# A minibinder against a DUF2017 domain-containing protein

The target was a DUF2017 domain-containing protein, and the sequence used may be just one domain of it. Its binding site was mostly helical, with some loop residues and the acidic C-terminal tail at the edges.

Target sequence: MAAIDARGDDVVLGLEDNERSLMLTVFTDLAALLAEEEDEDGRPDSENWEARLGLVERPRPQDPALLRLLPDVDPLDEERSQEFRRLTEFDLKQAKAHNVRIVLNGLAKGPSITLNHDEVLAWMKGLNDLRLVLSVRLGIDTEEAQEEKYARREELEESEELTLTLYDFLTWIQDRLTTTLLSDLPGDDE

Starting binder, 65 residues: MRRRLLRKAEKILKILEKLMKISYEEYIEAFNAGDDEGARKAHFVYHEARDLKQIIKPVERRAKR

Co-folded model of the target and the binder:
């Protein structure tokens, strides 16, 4: 059973072997999703065909989940949004990939993971990004859709139920890390 | 504890909402002025604040219940 405790300025996260393995798998998949464009050097045959047609859609990701992570920059001008996406998307993807790398590095250290505040922030952001990906794929982007999905949970197919269980687990970790970090912050009330 | 957590979350969310507004305005100004570096920086700040708001909002909701 996963556990999260504050220890001075640090946070200690304990994961069971199956929990850690699952997180390694899904964050590795997220890292791959974020890295696709950066590793392309124009070598795939399909990319050559699209380049020849002059119709390569550079501005918007085709995957709805990736689009949720990297939304349009200027809703007033679709062509300008596509141009801007090239300008700004690299920085966003790099930041998100960095957070995922911090999560993967922490997971590799073993069942007891000690995180400083910067690492907790990176974990919170990485978990949130993964949850956004899953929320698109589960169709729970709105409060109403989420409420209906949970109300009809017993009717879900096995794969969707497992995905929702993963979503719940990630939500729990994110909430616990966030709550722990907020409790450590000095405030006017304290 | 729950009341103090709620107050911290509300304060931070208010700051993030202001930061989102300011950074979006800076982004538009920089883009229109052809200041690519300024546009990239302002846009990055906007998205970071939005992501943090998404992370903290559920904590606020739970603390209210």
């Amino acid at each position: 059973m996963a556990a999260i405790d504050a220890r001075g300025d640090d946070v200690v996260l304990g994961l069971e072997d199956n929990e850690r393995s699952l997180m390694l798998t899904v964050f590795t998949d997220l890292a791959a999703l974020l890295a696709e464009e950066e590793d392309e050097d124009g070598r795939p045959d399909s990319e050559n065909w699209e380049a020849r047609l002059g119709l390569v859609e550079r501005p918007r990701p085709q995957d709805p989940a990736l689009l949720r992570l990297l939304p349009d920059v200027d809703p007033l001008d679709e062509e300008r949004s596509q141009e801007f996406r090239r300008l700004t998307e690299f920085d966003l993807k790099q930041a998100k990939a960095h957070n995922v790398r911090i999560v993967l590095n922490g997971l590799a250290k073993g069942p007891s993971i000690t995180l400083n505040h910067d690492e907790v922030l990176a974990w919170m952001k990485g978990l949130n990004d993964l949850r956004l990906v899953l929320s698109v794929r589960l169709g729970i982007d709105t409060e109403e859709a989420q409420e209906e999905k949970y109300a009809r949970r017993e009717e879900l197919e096995e794969s969707e139920e497992l995905t929702l269980t993963l979503y719940d687990f990630l939500t729990w970790i994110q909430d616990r890390l966030t709550t722990t970090l907020l409790s450590d912050l000095p405030g006017d009330d304290e | 504890m729950r009341r103090r957590l709620l107050r911290k979350a509300e304060k931070i969310l208010k700051i993030l909402e202001k930061l989102m507004k300011i950074s979006y305005e800076e982004y538009i100004e920089a883009f229109n002025a052809g200041d690519d570096e300024g546009a990239r920086k302002a846009h990055f700040v906007y998205h970071e604040a939005r992501d943090l708001k998404q992370i903290i909002k559920p904590v606020e909701r739970r603390a209210k219940r």

The binder met this site with two helices. Each design added mutations to the baseline, meaning the best design up to that point. All structures and binding effects here were computed rather than measured, and they may be mistaken.

## Helix 2 and its neighbouring contacts

The first design carried D51T. Asp51, on binder helix 2, formed a salt bridge with target Lys96 but also lay close to the like charge of target Asp129. As a result of D51T, predicted affinity increased, and this design became the baseline. Thr51 only grazed target Lys125 and Asn128, so the gain probably came from removing a charge: relief from Asp129 may have been worth more than the salt bridge.

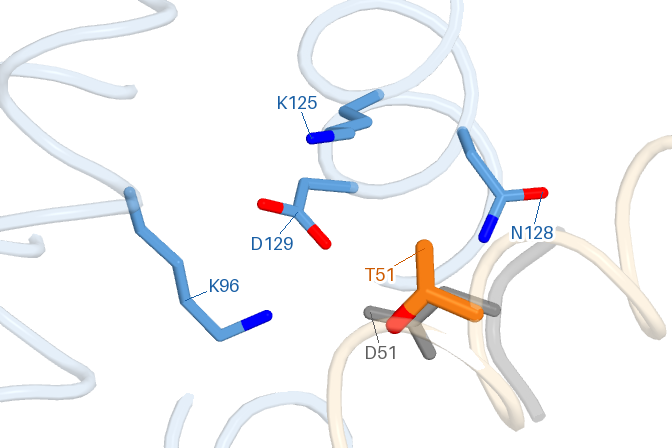
D51T beside target Lys96, Lys125, Asn128 and Asp129, with the old side chain in gray, the new one in orange and target residues in blue. These views use one predicted model apiece and draw its polar contacts as dashes; a bond that most other predictions lack is treated as absent in the text.

The next design combined H43Y, I56W and V59N on helix 2. His43 packed against target Phe84, Thr88 and Leu92, Ile56 skimmed Thr178 and Leu182, and Val59 rested on Thr178. The model rated this binder much looser than the baseline, and it was dropped. Tyr43 traded Thr88 for Val73, Trp56 packed on Met124, Thr178 and Leu182, and Asn59 left Thr178 and only brushed Arg131 and Thr171. Binder Leu5, Lys8 and Ile55 also lost contacts with Thr179, Ser183 and Thr178, respectively. The added bulk may have unseated the helices, though no one mutation could be blamed.

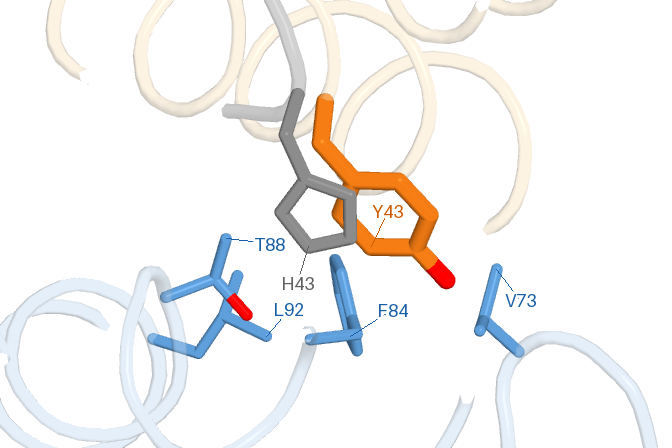
H43Y with target Val73, Phe84, Thr88 and Leu92.

K8R, E48R and I55K spanned both helices. Lys8, on helix 1, hydrogen-bonded to the backbone of target Leu182, Ser183 and Leu185. Glu48 formed a salt bridge with target Lys125, and Ile55 lay against Met124, Lys125, Asn128, Gln174 and Thr178. The variant's predicted grip loosened sharply, and the baseline stood. The complex could not be modelled reliably, so its new contacts were unknown. Repulsion was a plausible cause, since Arg48 and Lys55 would both bring positive charge toward Lys125.

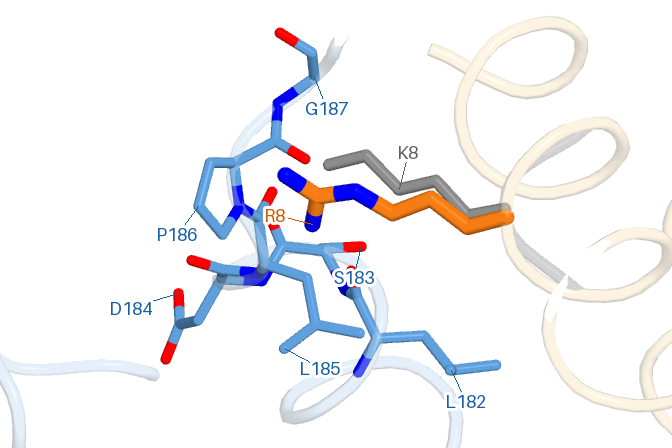
K8R, laid onto the earlier design's pose, with target residues Leu182 through Gly187.

Y27W, H47Y and I55Y came next. Tyr27, on helix 1, touched target Phe84, His47 on helix 2 touched Leu92, and Ile55 occupied its patch around Met124 and Thr178. The predicted outcome was a large loss of affinity, and the set was discarded. Again no trustworthy binding arrangement emerged. All three side chains had grown, which suggested crowding without showing where.

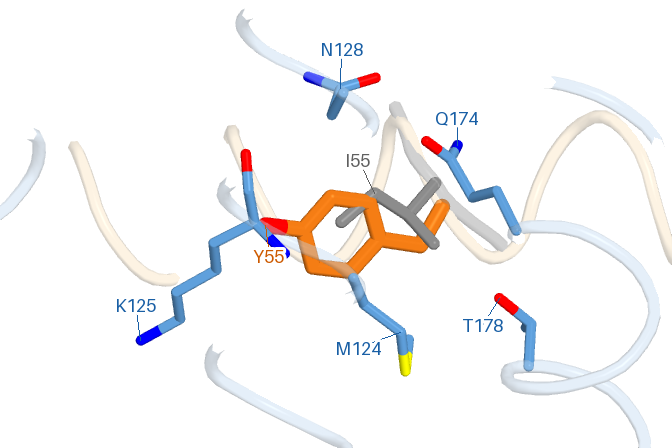
I55Y with target Met124, Lys125, Asn128, Gln174 and Thr178.

R61K changed a helix 2 residue that had no lasting contact with the target. Benchmarked against the baseline, it ranked about equally for predicted binding and was not kept. Lys61 also stayed clear of the target, although neighbouring binder Arg62 gained packing on Asp175. A swap that preserved charge away from the interface probably had little to alter.

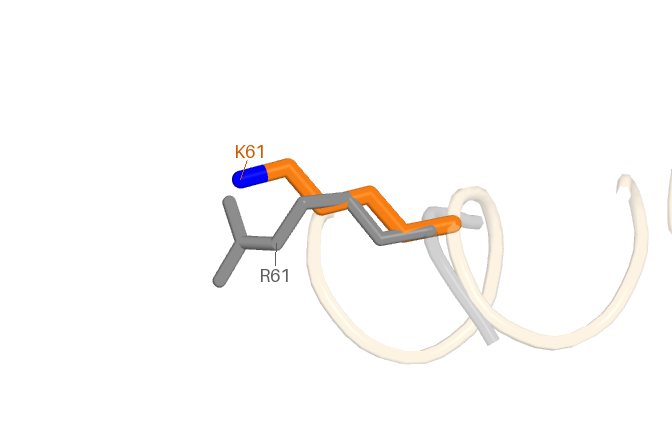
R61K, with no target residue near enough to be drawn.

## The Phe84 and Lys125 patches

One design joined Y24W and Y27K on helix 1 with I55A on helix 2. Tyr24 had no stable target contact, Tyr27 packed on target Phe84, and Ile55 covered the patch around Met124. The combination was roughly binding-neutral in the model and was left behind. Trp24 reached Val73, Lys27 still lay on Phe84, and Ala55 retained only Met124. Binder Arg40 and His47 gained hydrogen bonds to the backbone of Leu87 and Leu69, and Thr51 packed on Lys125. Arg40 lost its packing on Leu87, as did His43 on Leu92. Gains and losses may have cancelled, but in this setting position 55 tolerated a small side chain.

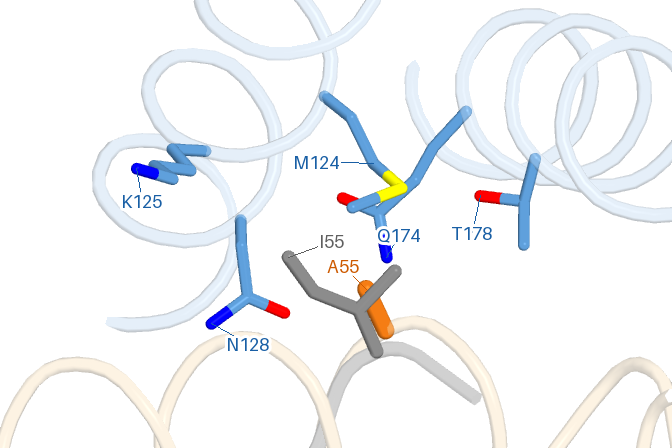
I55A with target Met124, Lys125, Asn128, Gln174 and Thr178.

F31K, D36S and T51S were tested together. Phe31, on helix 1, packed on target Glu83. On helix 2, Asp36 packed on Leu87, and Thr51 lightly touched Lys125 and Asn128. With these mutations, predicted affinity decreased, so the baseline was retained. Lys31 kept the packing and added a salt bridge to Glu83, but sat near the like charge of Arg80. Ser36 hardly reached Leu87, and Ser51 made the same faint contacts as threonine. Binder Arg4 gained a salt bridge to Asp189, while Arg40 gained one to Asp91 and a hydrogen bond to the Arg52 backbone. Repulsion and reduced packing may have outweighed these additions.

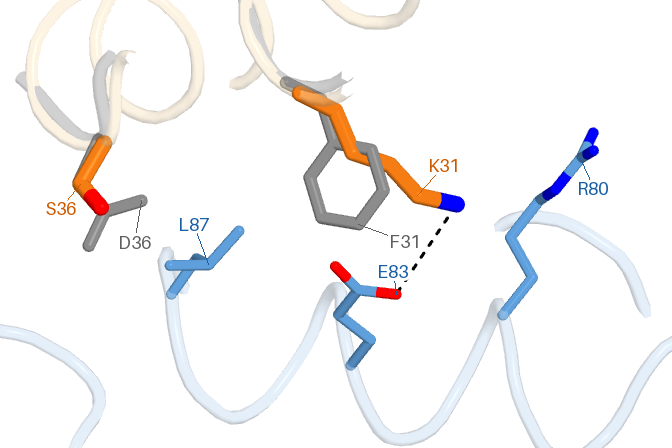
F31K and D36S with target Arg80, Glu83 and Leu87.

R40H, H43F and R62V all lay on helix 2. Arg40 packed on target Leu87, His43 on Phe84, Thr88 and Leu92, and Arg62 formed a salt bridge with Asp175. This binder was predicted to be looser than the baseline and was set aside. His40 packed on Thr88 and Asp91 and hydrogen-bonded to the latter, while Val62 had no persistent contact. Phe43 lay on Val73 and Phe84 and gave up Thr88, as Tyr43 had, along with Leu92. Either that shift or the missing salt bridge could have contributed.

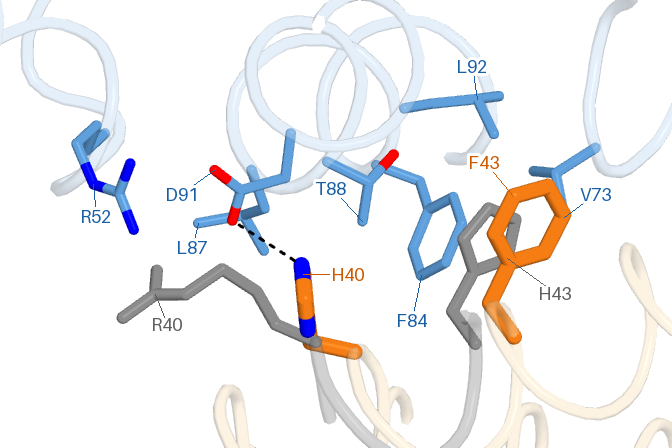
H43F and R40H with target Arg52, Val73, Phe84, Leu87, Thr88, Asp91 and Leu92.

E48I, by itself, replaced the helix 2 glutamate that paired with target Lys125. The modelled grip on the target loosened greatly, and Glu48 stayed. Ile48 scarcely touched the lysine. Binder Ile28 gained packing on Arg80 and Arg40 a salt bridge to Asp91, while His43 lost Leu92. The likeliest reason for the drop was that a hydrocarbon side chain left Lys125 without its charge partner.

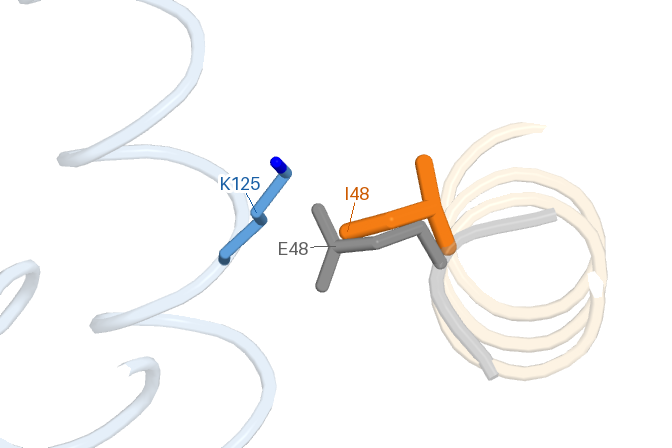
E48I with target Lys125.

H43V put a smaller residue where the histidine met target Phe84, Thr88 and Leu92. The prediction was essentially no change in affinity, and the mutation was not adopted. Val43 kept Phe84 and Thr88. Binder Tyr24 gained packing on Phe84, and Tyr27 packed on and hydrogen-bonded to Arg80, while Asp36 lost Leu87. Position 43 apparently needed neither a ring nor contact with Leu92.

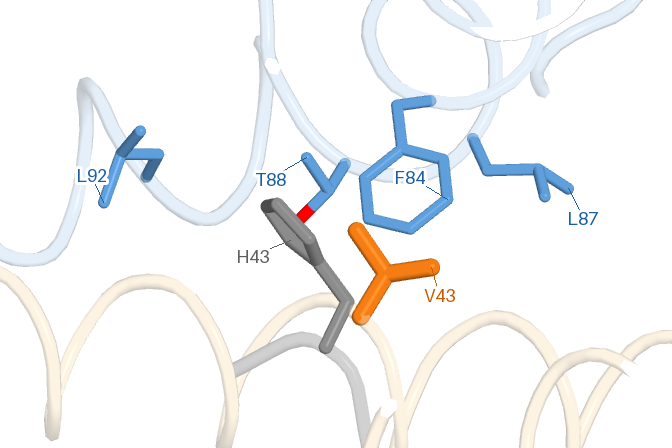
H43V with target Phe84, Leu87, Thr88 and Leu92.

Another design carried Y27H, R40Y and I55Y. Tyr27 packed on target Phe84, Arg40 on Leu87, and Ile55 on the patch around Met124. Against the baseline, it ranked far lower for predicted binding and was abandoned. The model found no convincing placement for the binder. Both designs containing I55Y had now ended this way, which suggested that tyrosine was too large there, though it was never tested alone.

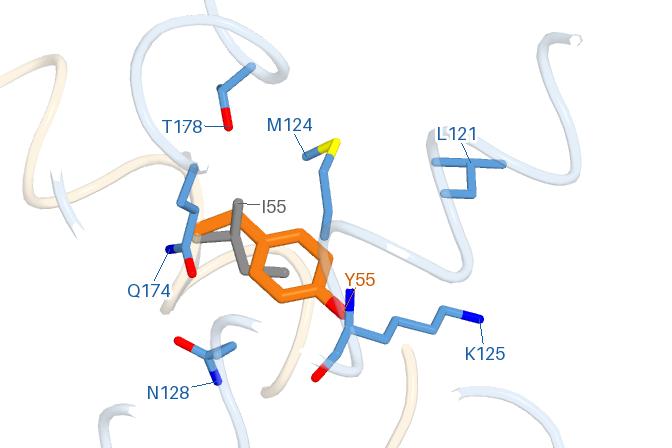
I55Y with target Leu121, Met124, Lys125, Asn128, Gln174 and Thr178.

E48L returned to the glutamate that formed the salt bridge with target Lys125. It was a large loss for predicted binding, and the baseline was unchanged. Leu48 made only glancing contact with Lys125. Binder Tyr24 picked up Val73, and Phe44 lost Ala95. Since leucine and isoleucine fared alike, the missing negative charge was a more likely cause than the shape of either replacement.

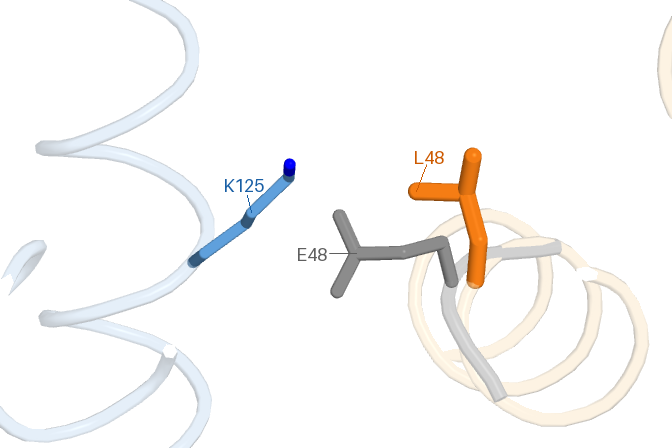
E48L with target Lys125.

## Around Val73 and Asn128

Y27W was then tried alone, at the helix 1 tyrosine that packed on target Phe84. As a result, predicted affinity increased, and this design became the baseline. Trp27 kept Phe84 and also reached Val73 in a target loop, so the larger ring probably covered more nonpolar surface. The result pointed to H47Y, I55Y or the combination as the trouble in the earlier design containing Y27W.

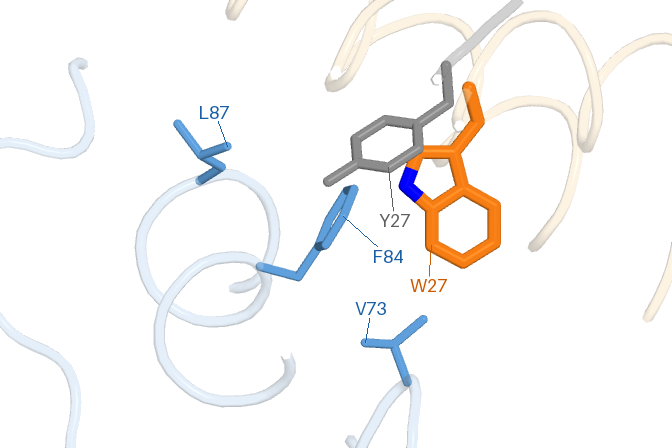
Y27W with target Val73, Phe84 and Leu87.

W27S, H43N and A63L followed. In the new baseline, Trp27 packed on target Val73 and Phe84, His43 touched Thr88 and Leu92, and Ala63, near the end of helix 2, had no regular contact. The binder was predicted to be tighter still, and all three mutations were carried forward. Ser27 retained Phe84, Asn43 packed on Phe84 and Thr88, and Leu63 remained off the target. Binder Tyr24 took over the Val73 contact, Lys8 gained a hydrogen bond to the Leu182 backbone, and Leu5 moved from Thr179 to Ser183. Smaller side chains may have let the helices settle differently, and leucine may have supported the fold. The contacts did not clearly explain the gain, and no single mutation could be credited.

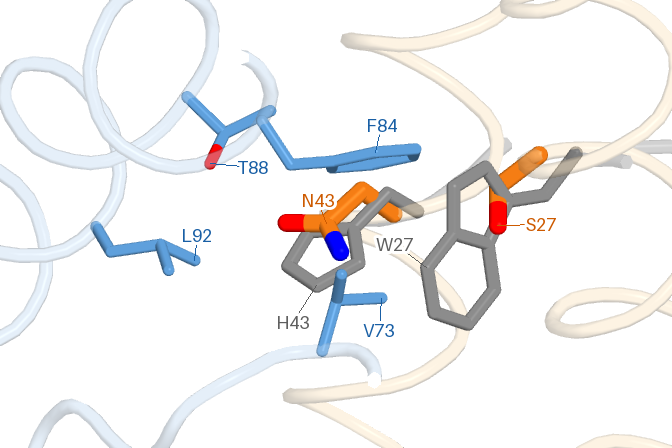
H43N and W27S with target Val73, Phe84, Thr88 and Leu92.

Q54D altered a helix 2 glutamine that hydrogen-bonded to target Asn128. The predicted grip neither tightened nor loosened appreciably, so Gln54 was kept. The shorter Asp54 only brushed Asn128, and binder Lys11 lost its salt bridge to Asp188. Neither interaction seemed essential in this design.

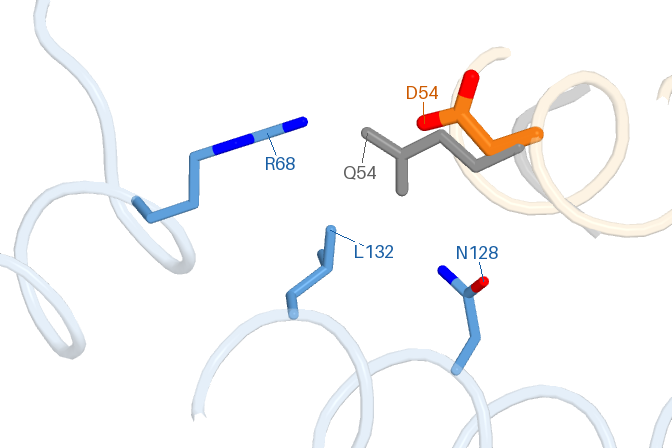
Q54D with target Arg68, Asn128 and Leu132.

## The whole interface

The best design overall differed from the start by Y27S, H43N, D51T and A63L. It ranked far above the starting binder for predicted binding, and its interface was modelled with confidence.

Final binder: MRRRLLRKAEKILKILEKLMKISYEESIEAFNAGDDEGARKANFVYHEARTLKQIIKPVERRLKR

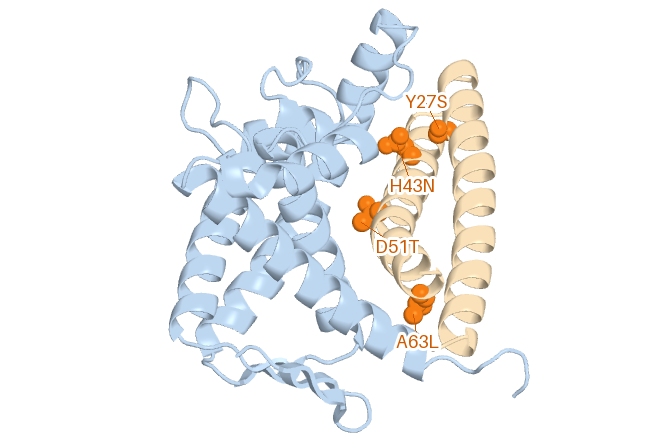
The final complex, with the target in pale blue, the binder in pale orange and the side chains that differ from the start as orange spheres.

The predictions most clearly favored keeping glutamate at binder position 48, opposite target Lys125, and avoiding hydrophobic replacements there. At position 51, near target Asp129, they preferred neutral threonine to aspartate. Ile55 packed broadly between target Met124 and Thr178. Alanine was tolerated there in one combination, whereas tyrosine and lysine appeared only in designs predicted to bind far more weakly.

Around target Phe84, the predictions favored a compact residue at binder position 43, such as asparagine, histidine or valine, over designs with phenylalanine or tyrosine. Position 27 accepted tryptophan, or serine alongside Asn43 and Leu63. In both cases a binder aromatic ring, Trp27 or Tyr24, covered target Val73, and in the final design Ile28 and Phe31 also packed on Phe84.

At the edges, the favored design used basic side chains: binder Arg4 and Lys11 paired with the acidic tail, Lys8 bonded to the backbone just before it, and Arg62 paired with target Asp175. None of these was mutated alone, so their individual value remained uncertain. Overall, the predictions favored preserving these contacts and avoiding several bulky substitutions at once, or positive charge facing target Lys125 or Arg80.